The starting design was a helical minibinder of 68 residues, and it had no reliably predicted way of sitting on its target, a dihydrofolate reductase from Bacillota. All the structures and outcomes described here were computed, and none was measured in an experiment.

The target sequence: MTISLIVAADENSAIGFKNKLLCKLKGDLKYFKEKTTNHTIIMGRKTFESIGKSLPNRTNIILTSNVDYDTDEEVYIYNSLSELMEDYKEAEDDEEVFVIGGSTLYSQFMDYADTIYLTRIHNKFDNADAHFPKMNMDEWKRVAYEVRYEDKDNDFDYTFYTYKRKGNK

The starting binder: MSDDPWTLEEVAEFDPDELAIAIAMQFAAADGDPPRSEAIRQSAVLRFYRAYLETGGRYTDETFRLAR

Folding the sequences together gives this model.
């Protein structure tokens, strides 16, 4: 199993303000769709409740400490990271699982992630109340990038970065 | 300020998967706190998504009418 974080953040690592997106990036919606379709995604309970349905064409995992949580949506529910990892210990090495947020999940998974797909928005927003956790750049190698430019569908220039964890130490 | 990054016309151009992703991204930034702002309740993404769910997961004239 490969654990990947996927996130869009500005130059200050801001990911949101008052539960809304910082800017319009249609190109990032398409990128997210391309990366996660036909894969497993992991989200927090409140993220799932805000969507109200499972994301189509994906295996949806909800991670919540509420042991009584239930839904009639087609999802898998885990109550701890340990429980999730135990069920996935027999997974194929190339099975990729995407952590889609929020900030709490990014923090919980940072030490376990093999890959980070970071969309860097080339702007510094003044008003943000949610951030992507700090990456220790001694542990992460940038292995790819793809530059995109502002246009009618995208408010700022942005770059798709791919980071891979350096060898285990 | 009701600075909504998306207009209703722009959101209507999303496919349903993109629409659900935009909702997920919007609320992932909340880090588990429930939405409290009237601006969030009035966002084009959220209004269109609610209308989409209410019209049986379809982009119909009724979907657009309910979202307005």
């Amino acid at each position: 199993m490969t654990i990947s974080l996927i996130v869009a953040a500005d130059e200050n690592s801001a990911i949101g303000f008052k539960n809304k997106l910082l800017c319009k990036l249609k190109g990032d919606l398409k990128y997210f769709k391309e990366k996660t379709t036909n894969h497993t995604i992991i989200m927090g309970r409140k993220t799932f409740e805000s969507i109200g349905k499972s994301l189509p064409n994906r295996t949806n995992i909800i991670l919540t400490s509420n042991v009584d949580y239930d839904t009639d949506e087609e999802v898998y529910i885990y109550n701890s990271l340990s429980e999730l990892m135990e069920d996935y210990k027999e997974a194929e090495d190339d099975e990729e699982v995407f952590v889609i947020g929020g900030s709490t999940l990014y923090s919980q998974f940072m030490d376990y992630a093999d890959t980070i797909y970071l969309t860097r928005i080339h702007n510094k927003f003044d008003n943000a109340d949610a951030h992507f956790p700090k990456m220790n750049m001694d542990e992460w190698k940038r292995v790819a990038y793809e530059v995109r430019y502002e246009d009618k569908d995208n408010d700022f220039d942005y770059t798709f970065y791919t980071y891979k964890r350096k060898g285990n130490k | 300020m009701s600075d909504d990054p998306w207009t209703l016309e722009e959101v209507a151009e999303f496919d349903p998967d993109e629409l659900a992703i935009a909702i997920a991204m919007q609320f992932a930034a909340a880090d588990g706190d429930p939405p409290r702002s009237e601006a969030i309740r009035q966002s084009a993404v959220l209004r269109f998504y609610r209308a989409y769910l209410e019209t049986g997961g379809r982009y119909t004239d009724e979907t657009f009418r309910l979202a307005r």

Each round altered the best design so far, called the parent. Round 1 made the change D3L in the binder's opening loop, and the ranking stayed about level. Leucine replaced a negative charge with a greasy side chain, but neither version had a dependable pose.

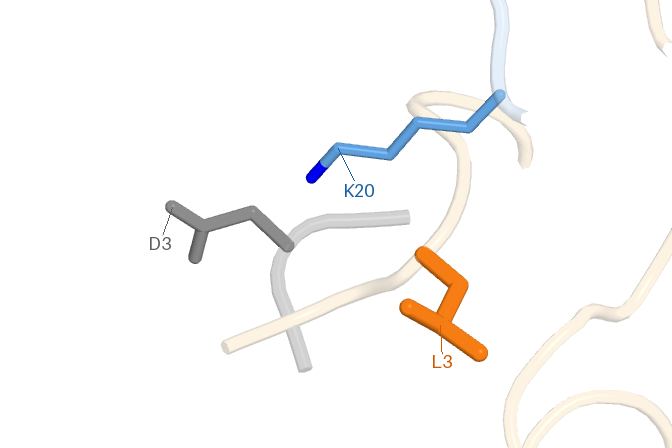
D3L near target Lys20, with the parent laid onto the new pose; close-ups show old side chains in gray, new ones in orange and target residues in blue. These views use one predicted model apiece and draw its polar contacts as dashes; the text goes by what most predictions agree on, which may be fewer bonds.

Round 2 tried D3E, which was predicted to be harmless. Glutamate kept the charge and reached a little farther, grazing target Lys20 to no evident advantage.

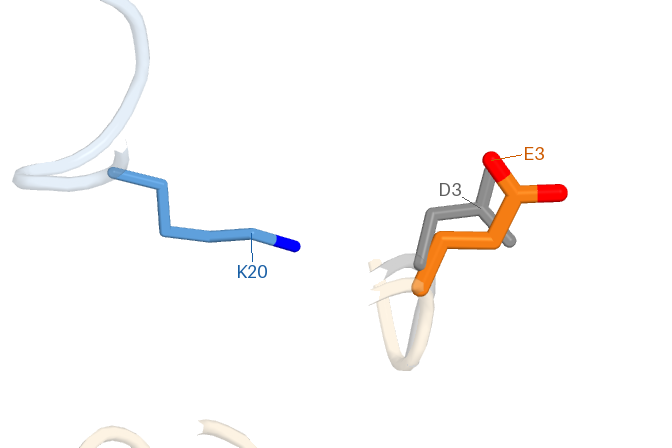
D3E beside target Lys20.

In round 3, A29Y in the binder's second helix had essentially no predicted effect. A large aromatic ring in place of a methyl group left the binder's placement uncertain.

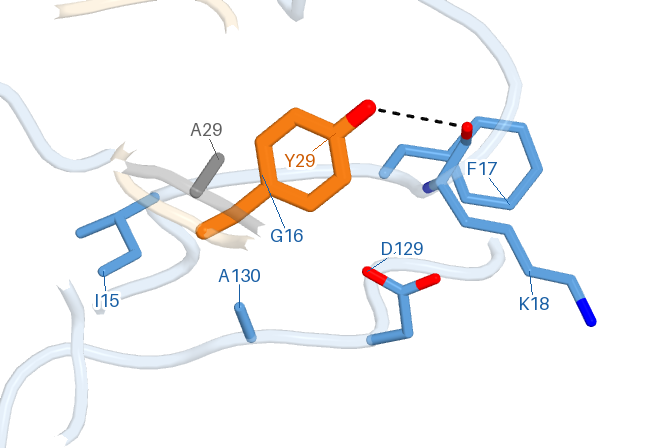
A29Y with target Ile15, Phe17, Lys18 and Asp129.

Round 4 put D17P into the same helix, for a predicted loss. There were no trustworthy contacts to compare, but proline removes a charge and restricts the backbone, and either could have mattered.

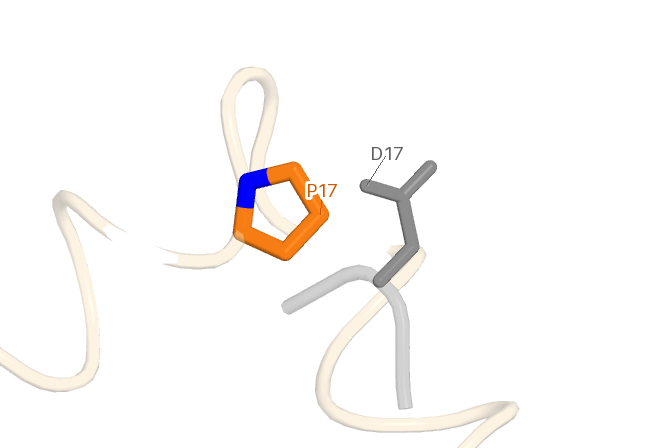
D17P, with the parent laid onto the new pose.

D31L, in round 5, ranked lower than the parent. Neither design settled on the target, though this binder loop may need a polar side chain, since leucine's cannot form hydrogen bonds.

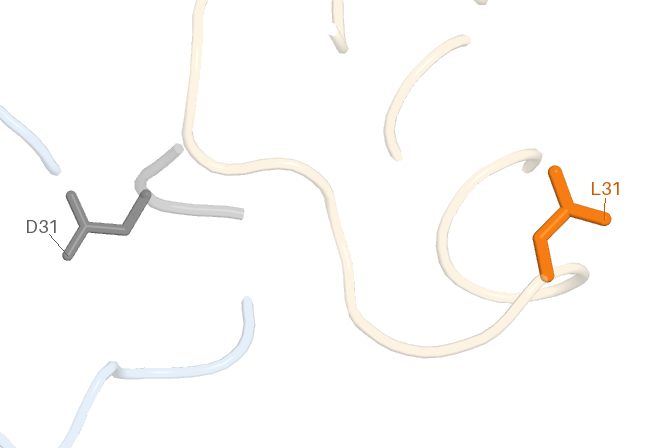
D31L, with the parent overlaid on the new pose.

Round 6 brought F27K, which was predicted to weaken binding. The pose remained unresolved, but trading an aromatic ring for a flexible, charged chain plausibly cost the second helix some useful hydrophobic surface.

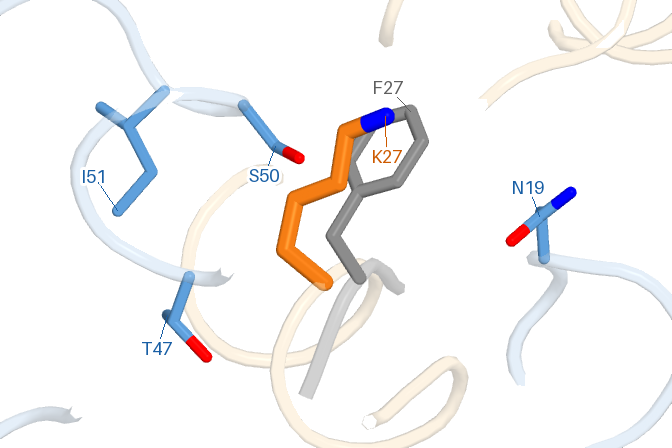
F27K with target Asn19, Thr47, Ser50 and Ile51.

With P5I in round 7, the ranking hardly moved. Isoleucine lifted proline's constraint on the binder's opening loop without producing a convincing pose.

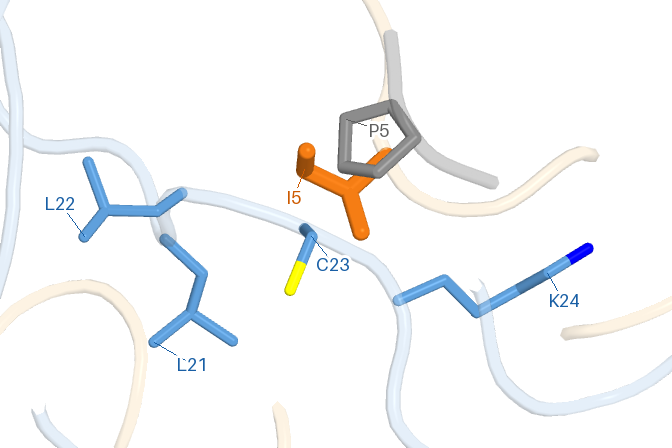
P5I alongside target Leu21, Leu22, Cys23 and Lys24.

Round 8 combined P5S, E13R and Y49E, and the predicted effect was negative. These made the opening loop more polar, reversed a charge in the first helix and swapped an aromatic ring for an acid in the fourth. No reliable contacts explained the loss, and no single change could be blamed.

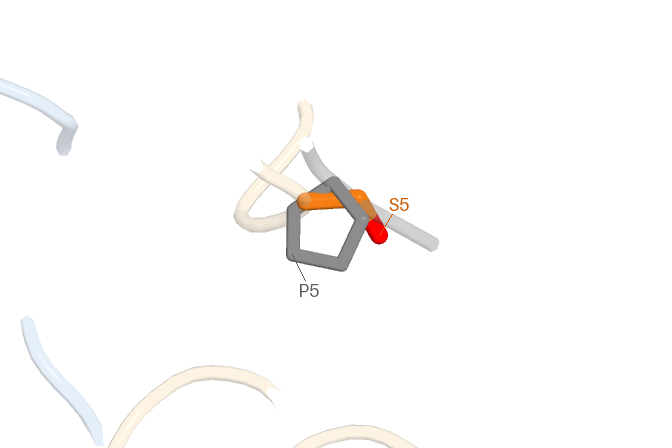
P5S, with the parent superimposed on the new pose.

Round 9 grouped E13D, E18A and A24L, a set predicted to be harmful. It shortened an acid in the first helix, while the second helix lost an acid and gained bulk farther along. With the pose still in doubt, the cause stayed open.

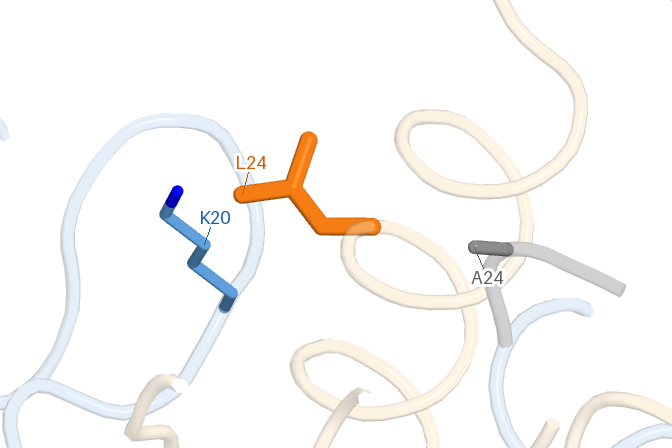
A24L near target Lys20, with the parent laid onto the new pose.

In round 10, W6A gave a predicted loss. Cutting tryptophan back to alanine may have deprived the opening loop of packing, although neither pose was firm enough to show where.

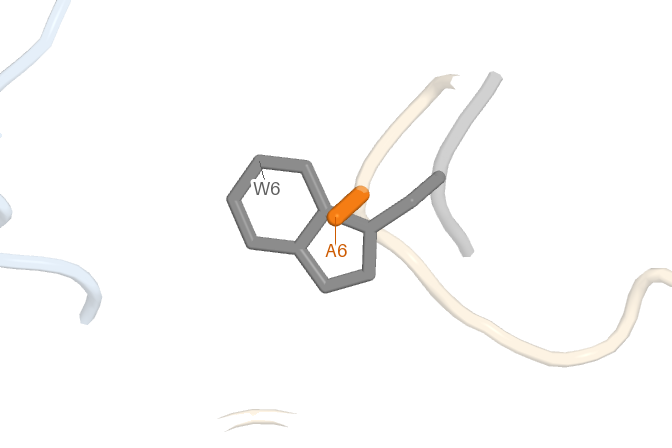
W6A, with the parent overlaid on the new pose.

E13Q, in round 11, ranked about even with the parent. It neutralized a charge in the first helix while keeping the side chain's size, and the placement stayed uncertain. The starting design was still the parent.

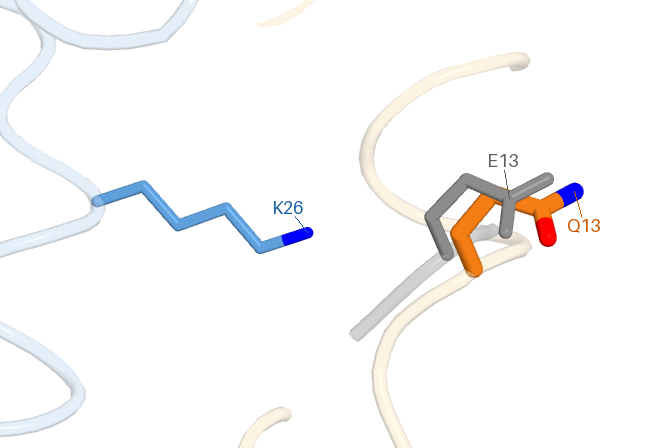
E13Q near target Lys26.

Round 12 made the change E18L, for a large predicted gain. With glutamate at this spot in the second helix, the binder had lacked a dependable pose. Now its Leu18 rested against target Leu29 and Lys30. An acid might seem the natural partner for a lysine, but lysine also has a long hydrocarbon stem, and beside a leucine that stem can form a greasy patch. The new side chain probably suited that patch, and this design became the parent.

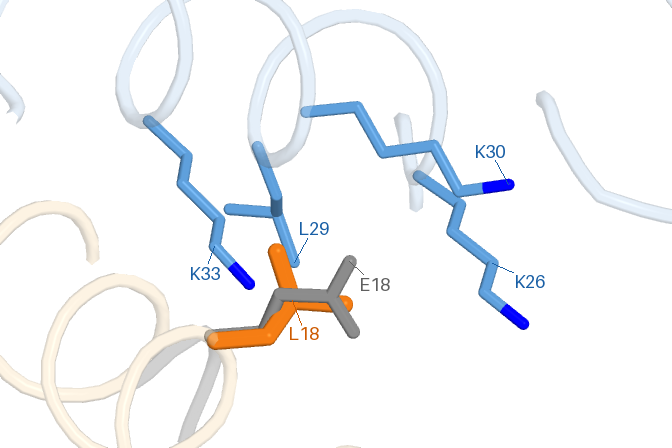
E18L among target Lys26, Leu29, Lys30 and Lys33.

Round 13 combined D3M, I21L and A29V, and it ranked far lower. In the parent, binder Asp3 had only brushed target Leu21, binder Ile21 had nestled against target Leu29, Phe32 and Lys33, and binder Ala29 had touched target Ile15. The variant no longer had a reliable pose. Leucine branches differently from isoleucine and valine is bulkier than alanine, so a close fit along the second helix may have been spoiled, but the three changes were not tested separately.

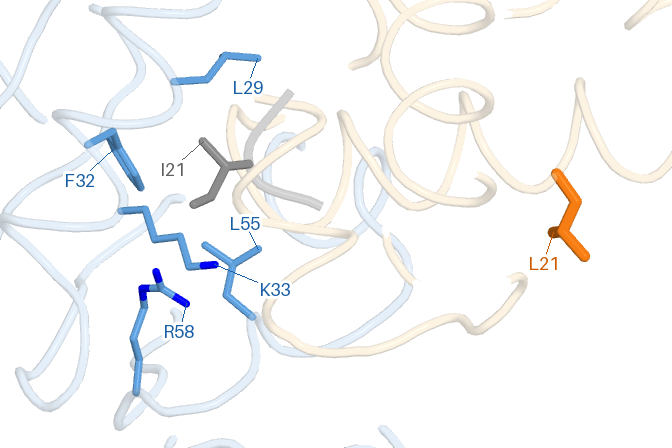
I21L with target Leu29, Phe32, Lys33, Leu55 and Arg58, the variant laid onto the parent's pose.

F14L, in round 14, was predicted to strengthen binding. From the loop before the second helix, leucine lay against target Lys26 and Leu29, just as phenylalanine had. Elsewhere, binder Asp4 picked up contact with target Leu21, and binder Leu18 with target Lys33. Binder Trp6 left target Lys26, and binder Glu10 no longer sat near the like charge of target Asp153. The smaller side chain may have let its neighbours settle more comfortably. This variant took over as parent.

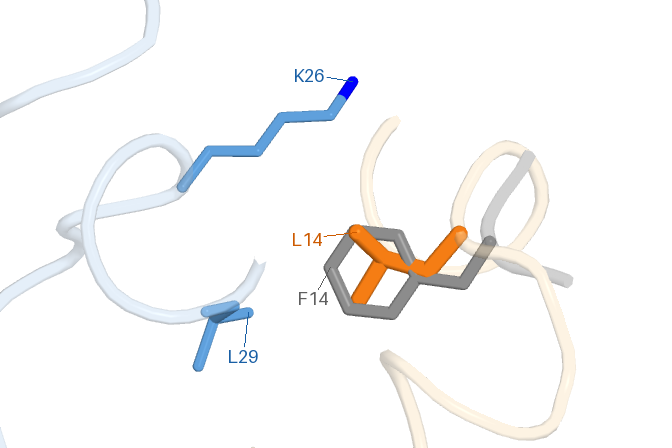
F14L against target Lys26 and Leu29.

Round 15 tried S37V in the third helix, with little predicted effect. Serine had leaned on target Asn19, whereas valine only skimmed target Ser50. Salt bridges appeared from binder Asp17 to target Lys33 and from binder Arg36 to target Asp129, but other contacts went, including a hydrogen bond from binder Asp31 to the backbone of target Ser103. The shifts may have cancelled out, and the parent was kept.

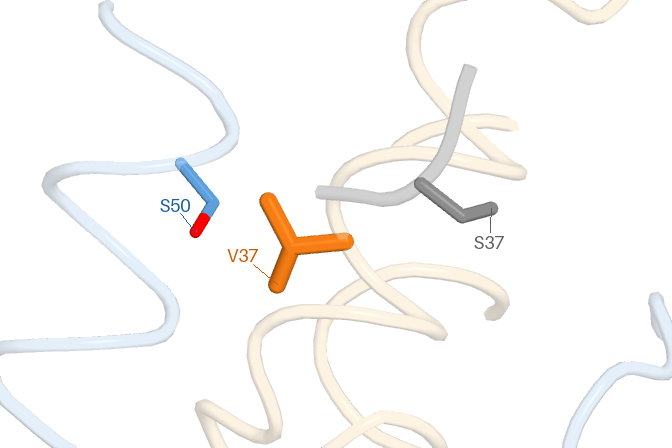
S37V near target Ser50, with the parent laid onto the new pose.

Round 16 joined I23A, P35E and S37V, and together they were predicted to be helpful. In the third helix, binder Pro35 had scarcely reached target Lys18, while Glu35 lay along it and formed a salt bridge. In the second helix, binder Ile23 had pressed on target Ile51, while Ala23 made no lasting contact. Binder Val37 again traded target Asn19 for a light touch on Ser50, and binder Ala28 gained contact with target Ile100.

Since S37V alone had been neutral, the gain presumably needed at least one of the other changes. The new charge pair is an appealing explanation, but it was never isolated. All three changes were carried forward.

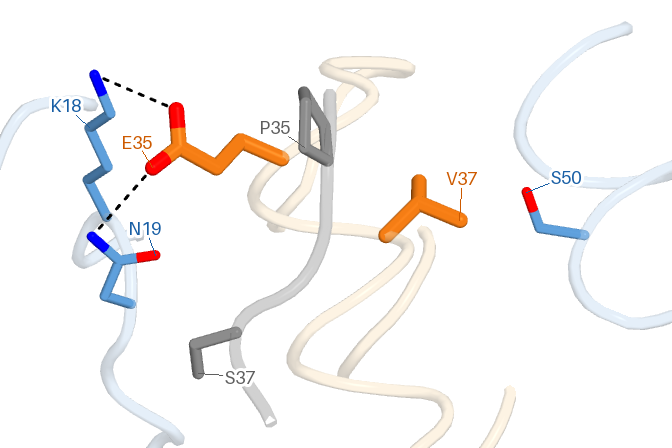
P35E and S37V with target Lys18, Asn19 and Ser50.

In round 17, F27I left the ranking much as it was, and the parent stayed. Isoleucine kept phenylalanine's contacts with target Ser50 and Ile51 and added target Thr47, while binder Leu53 met target Lys53. Given the predicted loss with lysine here, albeit on an earlier parent, the position seemed to need hydrophobic bulk more than a ring.

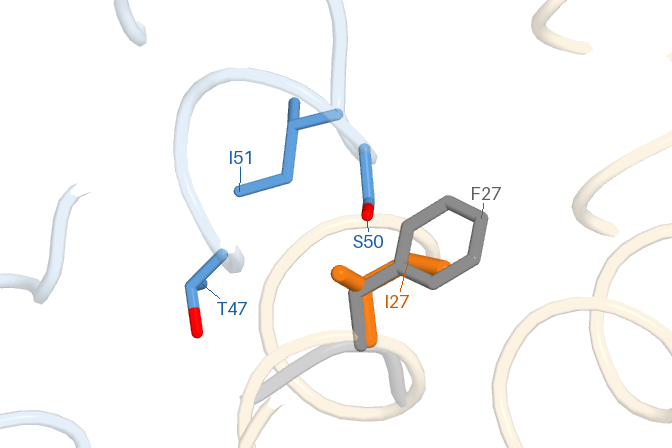
F27I with target Thr47, Ser50 and Ile51.

The best design overall came from round 16 and carried F14L, E18L, I23A, P35E and S37V. It ranked far higher than the start, and its interface was predicted with confidence.

Its sequence: MSDDPWTLEEVAELDPDLLAIAAAMQFAAADGDPERVEAIRQSAVLRFYRAYLETGGRYTDETFRLAR

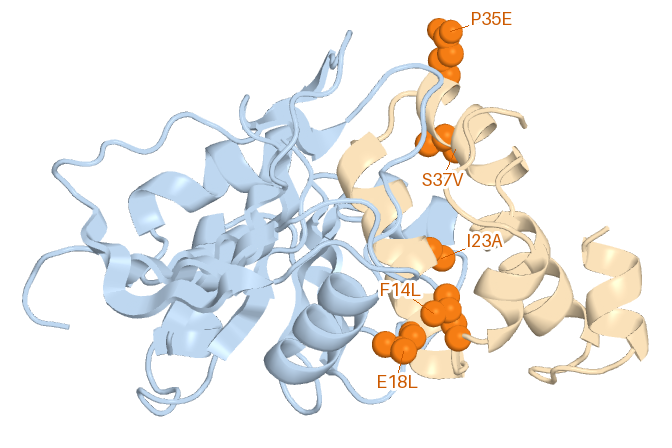
The whole final complex, with the target in pale blue, the binder in pale orange and side chains that differ from the start as orange spheres.

For this target, the predictions favored a hydrophobic face along the binder's second helix and the loop before it. Leucine at binder position 18, against target Leu29, Lys30 and Lys33, gave the largest predicted gain, and leucine outranked phenylalanine at position 14. Binder Ile21, Ala22 and Met25 extended that face over target Leu29 and Phe32. Farther along, binder Ala24 and either phenylalanine or isoleucine at position 27 covered target Ile51, while the small binder Ala28 fitted against target Ile100 and Gly101.

Around that face, the favored design matched the target's polar groups. Binder Glu10 paired with target Lys24, binder Asp15 with target Lys33, binder Asp17 with target Lys33 and Arg58, binder Glu35 with target Lys18, and binder Arg36 with target Asp129. Binder Asp31 hydrogen bonded to target Thr104, and binder Trp6 added packing on target Lys24 and Leu29.

On the binder, the predictions argued against alanine at position 6, proline at 17, lysine at 27 and leucine at 31, each of which removed a side chain used in the final interface. Most strongly, they disfavored making D3M, I21L and A29V together, which suggests that this surface cares about the shape of a hydrophobic side chain as well as its greasiness.